Substitutions in a Nanobody Directed at a Bacterial Four-Helix Bundle Protein

The target was a bacterial four-helix bundle protein: MGEQIKSAKDLRVYKRAYDLSMEIFTISKTWPAEEKFSLTDQIRRSSRSVCANLREAWAKRRYEAHFVSKLTDADGETAETDTWLDYALDCGYIVADEHARLTEENRAVGSMLGSMLNNPQPFVIKKQ

The starting nanobody, numbered sequentially along its chain, was: EVQLVESGGGLVQAGGSLRLSCVASGITFLSNPMAWYRQPPGNERDWVATIRRFSTSYADSVKGRFTVSRDNAKNTLYLQMNSLEPEDTATYYCWDPDRRIWGQGTLVTVSS

Predicted complex (target, then binder):
């Protein structure tokens, strides 16, 4: 794509991660109250942190190493979210079709982060 | 308390178009996401479309013909239905998955 990216919100990965985190918020509303401060809290935190780390990476684009560091933090949060989705399935809080759809979307986010990590230069602000 | 009220249904000839509305009341905004479902006569309620902040998705049977949209200032969800066919005959419901509430439904009848 030859379009200029002017804000972190313009990134395809940001948009997908945001919509995924909101879906996780919605489905987790029905999970048992005993998970409120455990699994539910953890999955909401990790899924939301992807976008937060992307915004931090964007703010730090002046230095490639800082940009990449925050992208790897975002990638770590997608991996953590994948783990929590497995627990949600095995605990019976989501059904197999939901798990497959959510993990596919989460892994798509991870794949897009990986692509950015493989080629960060287009995003880095060049010093004048 | 939140209520969803659909409108815009009616009788239309095959090939025609309708625009359905769903107005949320009792609160200041539509949830994210929001969805449309439909229930054909004598059948189960089927998913039609979902709108999220950055994406929309559609059942295969309506792709390219239906468009979901929203106007948050008016607390209104829309479903633009083009190229209607008799198989689209159903009661259409808006669904708020976050609040787990359904609208009352609006009937769409497509005649040949």
């Amino acid at each position: 794509m030859g379009e200029q990216i002017k804000s972190a919100k313009d990134l395809r990965v940001y948009k997908r991660a945001y919509d995924l985190s909101m879906e996780i918020f919605t489905i987790s509303k029905t999970w048992p109250a005993e998970e409120k401060f455990s699994l539910t809290d953890q999955i909401r935190r990790s899924s939301r942190s992807v976008c937060a780390n992307l915004r931090e990476a964007w703010a730090k684009r002046r230095y490639e190493a800082h940009f990449v560091s925050k992208l790897t933090d975002a990638d770590g949060e997608t991996a953590e979210t994948d783990t929590w989705l497995d627990y949600a399935l095995d605990c019976g809080y989501i059904v197999a079709d939901e798990h497959a759809r959510l993990t596919e979307e989460n892994r798509a986010v991870g794949s897009m982060l990986g692509s950015m990590l493989n080629n960060p230069q287009p995003f880095v602000i060049k010093k004048q | 308390e939140v209520q969803l009220v659909e409108s815009g249904g009616g009788l239309v000839q095959a090939g025609g178009s309708l625009r359905l509305s769903c107005v949320a009341s009792g609160i200041t905004f539509l949830s994210n996401p929001m969805a449309w479902y439909r229930q054909p006569p004598g059948n189960e309620r089927d998913w039609v479309a979902t709108i999220r902040r950055f994406s929309t998705s559609y059942a295969d049977s309506v792709k390219g013909r239906f468009t979901v949209s929203r106007d948050n200032a008016k607390n209104t969800l829309y479903l633009q239905m083009n190229s209607l066919e008799p198989e689209d005959t159903a009661t259409y419901y808006c669904w708020d998955p976050d609040r787990r509430i359904w609208g009352q439904g609006t009937l769409v009848t497509v005649s040949s």

All structures and effects on binding were computed, not measured.

The first design combined F54L in CDR2 with R100Y in CDR3. Its complex was predicted to be far weaker than that of the starting nanobody, which served as the reference. Binder F54 had rested against target K15, Y18 and D19, and binder R100 against target T30. The variant could not be placed reliably, and the loss could not be assigned to either substitution.

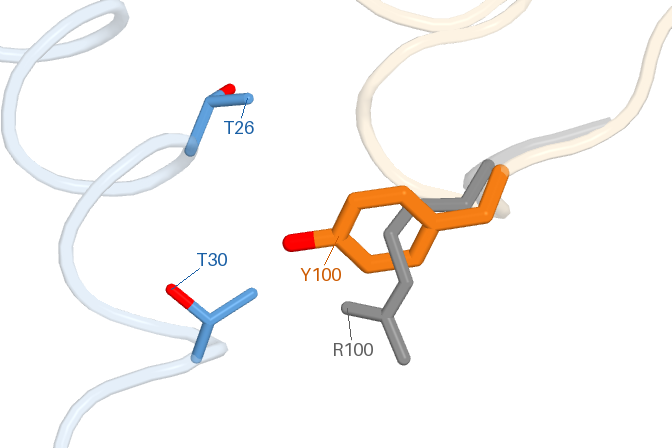
R100Y is overlaid on the reference pose near target T26 and T30, with the old side chain gray, the new one orange and target residues blue. The close-ups each come from a single predicted structure, whose polar contacts are dashed; the text counts only contacts that most of the models share.

Against the reference, the R53K/R100L design lost heavily on predicted affinity. Binder R53, in CDR2, had leaned on target Y18 and hydrogen-bonded through its backbone to target D19. Lysine kept the charge but lacked the flat guanidinium group, while leucine shortened the side chain facing target T30. No dependable pose emerged to separate these effects.

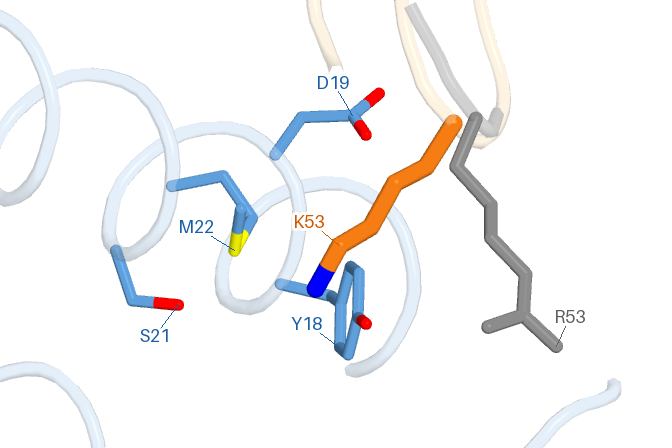
R53K is overlaid on the reference pose beside target Y18, D19, S21 and M22.

Introduced together into CDR2, R52H and F54W gave a severely compromised predicted affinity. Binder R52 had lain against target D19, although close to the like charge of target R101. Histidine offered less reach and little charge, and tryptophan enlarged the ring at binder position 54. Their new contacts remained uncertain.

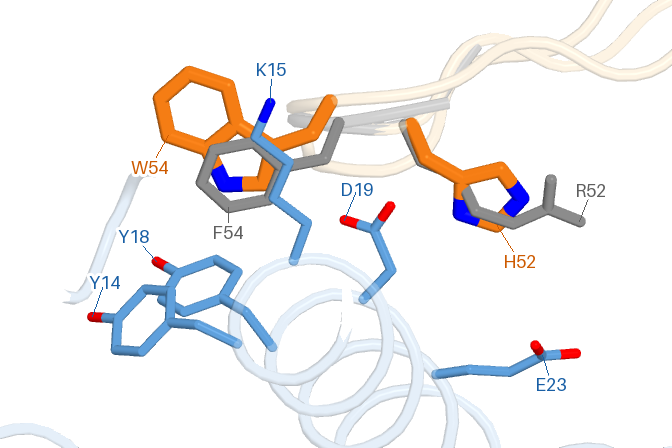
F54W and R52H are overlaid on the reference pose near target Y14, K15, Y18, D19 and E23.

The S55D/D98G design was predicted to bind much less tightly than the reference and had no well-defined pose. Binder S55, in CDR2, had hydrogen-bonded to target D19 through both backbone and side chain, so aspartate may have brought two negative charges together. Glycine also removed the salt bridge from binder D98, in CDR3, to target K29.

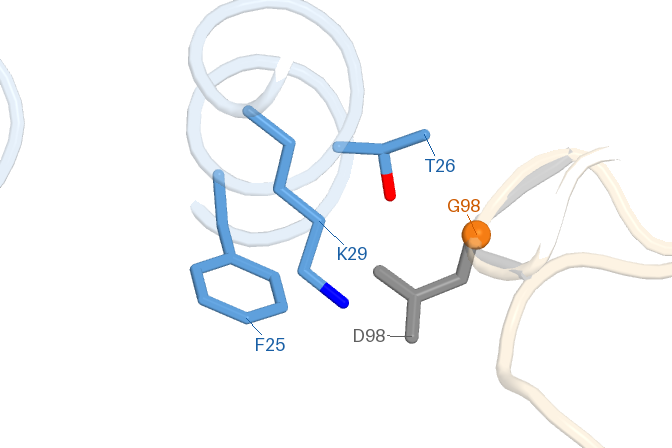
D98G is overlaid on the reference pose near target F25, T26 and K29.

The F54T design fell far behind the reference in predicted affinity, and its position on the target was unresolved. This single substitution suggested that a small polar side chain could not replace the broad ring lying against target K15, Y18 and D19.

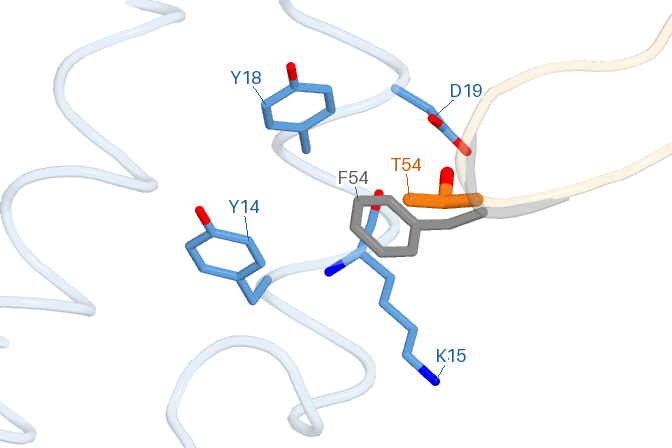
F54T is overlaid on the reference pose among target Y14, K15, Y18 and D19.

With R53I, the modelled affinity was reduced and the pose became uncertain. Isoleucine removed a positive charge near target K9, which might have been helpful. Arginine's long contact with target Y18 perhaps mattered more, since a short, branched side chain would struggle to reproduce it.

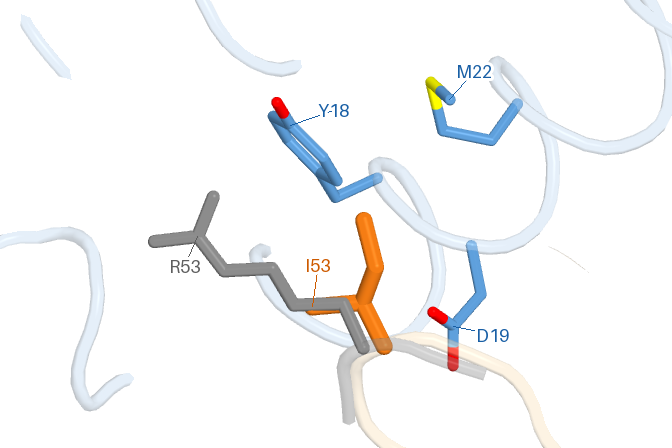
R53I is shown with target Y18, D19 and M22.

The N32D design, altered in CDR1, was expected to bind less tightly than the reference. Binder N32 had only grazed target Y18, M22 and T26, and the variant gave no trustworthy pose. A charge may have been unwelcome beside these uncharged residues, but such slight contacts did not settle the cause.

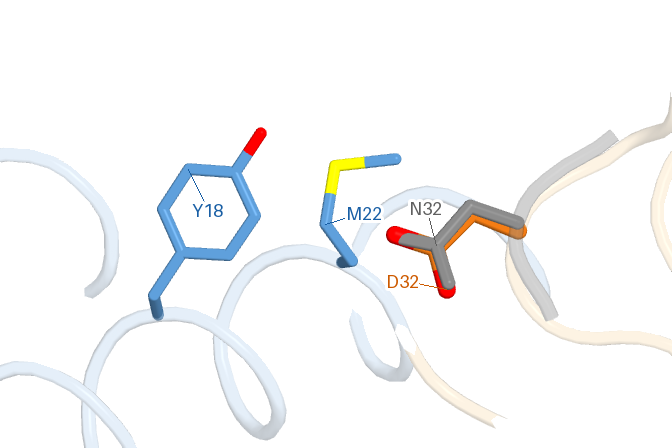
N32D is shown with target Y18 and M22.

The P33I/R99N design beat the reference on predicted affinity and replaced it. In CDR1, binder P33 had merely brushed target T26, whereas I33 settled against target M22 and E23. Binder D98 also gained a backbone hydrogen bond to target K29. Position 99, in CDR3, made no lasting contact before or after. Better hydrophobic packing by isoleucine was a plausible explanation, although neither substitution was tested alone.

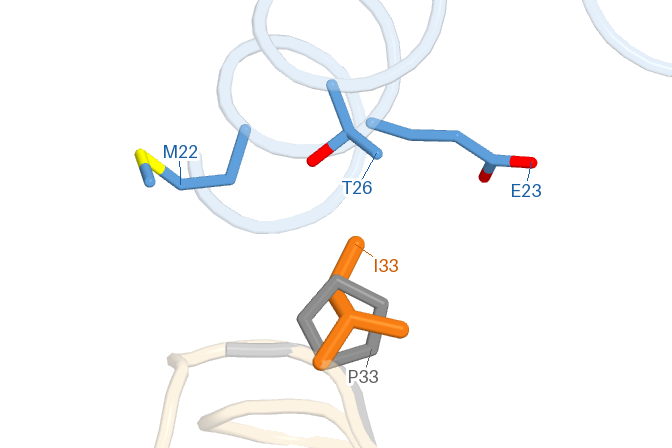
P33I is shown with target M22, E23 and T26.

Introduced into this new reference, R53K and R100V sharply lowered the computed affinity and left no reliable pose. Binder R53 had by now added a hydrogen bond to target Y18, and binder R100 still touched target T30. As in the earlier pairing, keeping a positive charge at position 53 was not enough when R100 was also replaced.

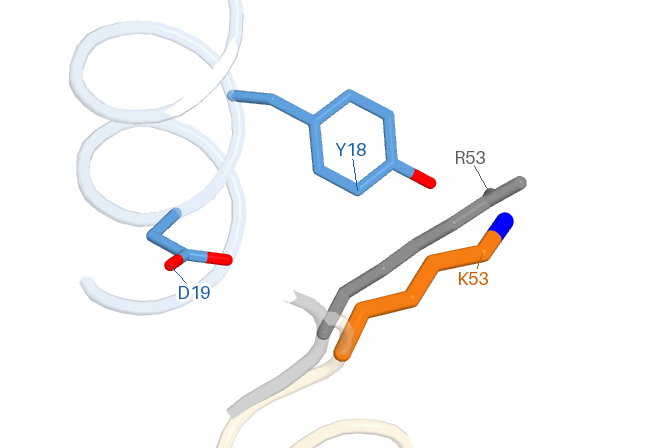
R53K is overlaid on the reference pose beside target Y18 and D19.

The R53Y/P97V complex was predicted to be much weaker than the reference complex. Tyrosine put a neutral ring in place of the arginine beside target Y18, and valine removed the CDR3 proline that had rested on target T26. Either the altered contacts or a change in loop shape could have been responsible, as the pose was uncertain.

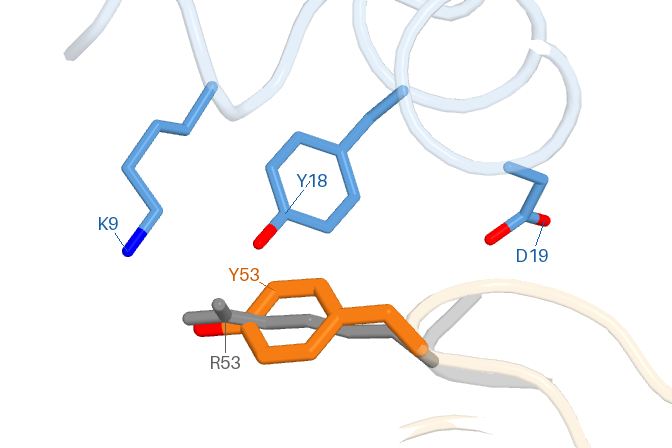
R53Y is shown with target K9, Y18 and D19.

Against the reference, the F54R/S55T design lost by a wide margin on predicted affinity and could not be positioned with confidence. Threonine preserved the hydroxyl that had bonded to target D19. Arginine was the more drastic change, replacing an aromatic ring with a flexible, positive side chain near target K15.

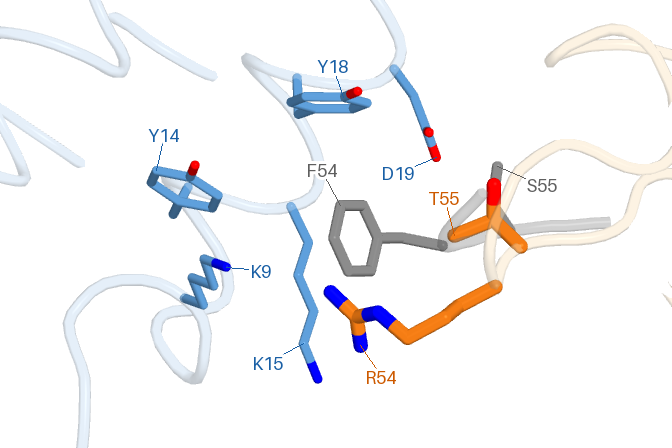
F54R and S55T are overlaid on the reference pose near target K9, Y14, K15, Y18 and D19.

Together, F54K and D98M greatly weakened the modelled binding, leaving the pose unresolved. Lysine again put a positive charge near target K15. Methionine could reproduce neither the salt bridge from binder D98 to target K29 nor its hydrogen bond to target T26, so both substitutions were suspect.

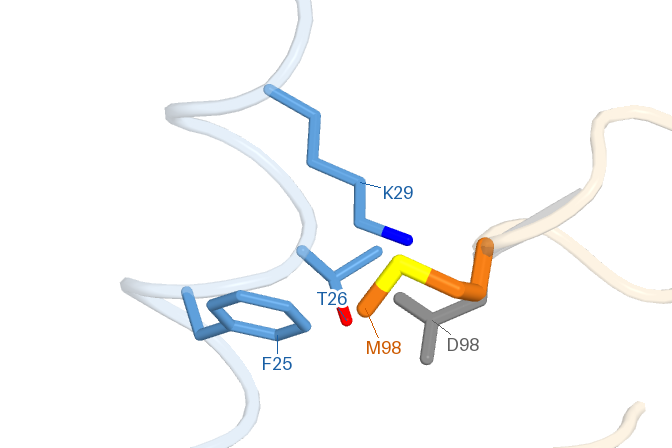
D98M is overlaid on the reference pose near target F25, T26 and K29.

The F54G design was predicted to bind far less tightly than the reference, with no settled placement. Glycine removed the whole side chain that had covered target K15, Y18 and D19, and probably loosened the loop. Like F54T, it pointed to a need for bulk here.

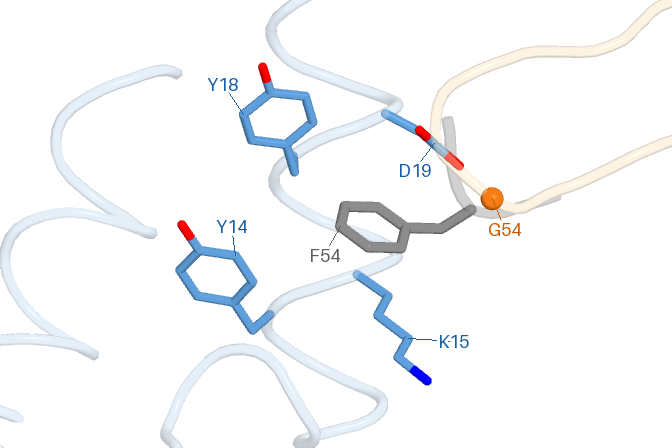
F54G is overlaid on the reference pose among target Y14, K15, Y18 and D19.

The F54W/S55T design won on predicted affinity and became the reference. Binder W54 retained the contacts of phenylalanine, while T55 kept both hydrogen bonds to target D19 and added packing against target R16 and D19. Binder framework residue W47 met target R101, and binder R52 no longer lay near that like charge. Hydrogen bonds from binder R53 to target Y18 and from the D98 backbone to target K29 were lost.

A larger ring and an added methyl group may have filled the site better, although their shares could not be separated. Each substitution had already appeared in a poorer design, which suggested that the accompanying R52H and F54R had caused those losses.

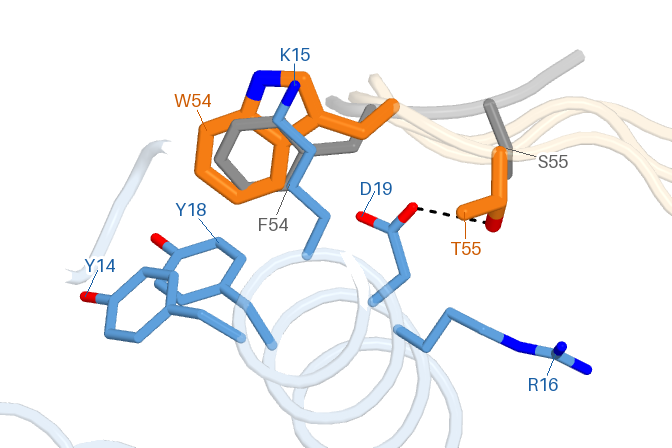
F54W and S55T are shown with target Y14, K15, R16, Y18 and D19.

Introduced alone, P97L improved the predicted affinity and was carried forward. Binder P97 had contacted only target T26, whereas leucine also reached target I27, presumably burying more nonpolar surface. Proline was therefore dispensable, which cast more suspicion on R53Y in the earlier pair, though valine might simply have fitted poorly.

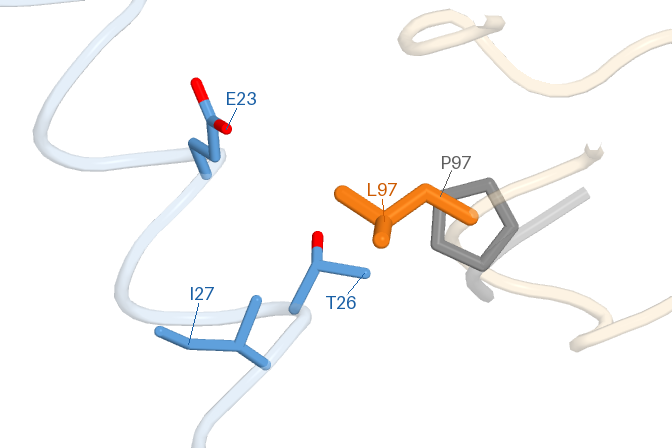
P97L is shown with target E23, T26 and I27.

The L30E design, altered in CDR1, was predicted to bind more tightly than the reference and was retained. Neither leucine nor glutamate made persistent contact with the target, so no direct interaction explained the gain. Elsewhere, binder T55 came against target K15 and the binder T56 backbone hydrogen-bonded to target R16, while binder R52 approached the like charge of R16. The effect may have been indirect.

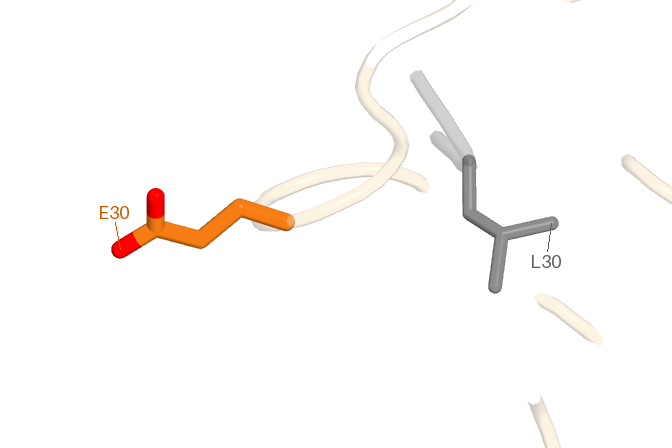
L30E is shown with the earlier binder overlaid on the new pose and no target residue near enough to draw.

The best design overall thus carried L30E, P33I, F54W, S55T, P97L and R99N. It had a confidently modelled interface and was predicted to bind far better than the starting nanobody.

Its sequence was: EVQLVESGGGLVQAGGSLRLSCVASGITFESNIMAWYRQPPGNERDWVATIRRWTTSYADSVKGRFTVSRDNAKNTLYLQMNSLEPEDTATYYCWDLDNRIWGQGTLVTVSS

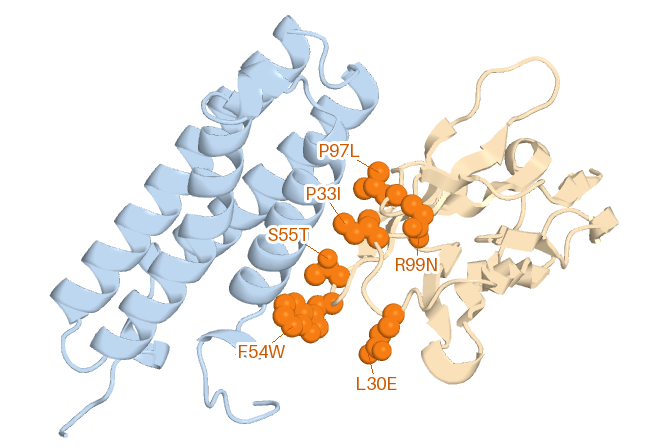
The final complex is shown with the target pale blue, the binder pale orange and the substituted side chains as orange spheres.

For this helical target, the predictions favored a CDR2 anchored around target D19. Binder position 54 suited a large aromatic residue against target K15, Y18 and D19, and position 55 a small hydroxyl-bearing residue, with threonine in the best design. Farther along the helix, they favored aliphatic side chains, with binder I33 against target E23 and binder L97 against target T26 and I27. Glutamate was preferred to leucine at binder position 30, outside the interface.

Polar contacts completed the final model. Binder R52 formed salt bridges with target E23 and E105, and binder R100 touched target T30 and hydrogen-bonded to the target backbone at T26 and I27. In the binder framework, Y37 and W47 engaged target R101, and K63 paired with target E104.

The predictions argued against small or positively charged residues at binder position 54, aspartate at position 32 and replacement of R53, although R53 had no clear contact in the final model. Aspartate at binder position 55 and replacements of R52, D98 or R100 also appeared only in poorer designs, but always beside another substitution, so those warnings were less certain.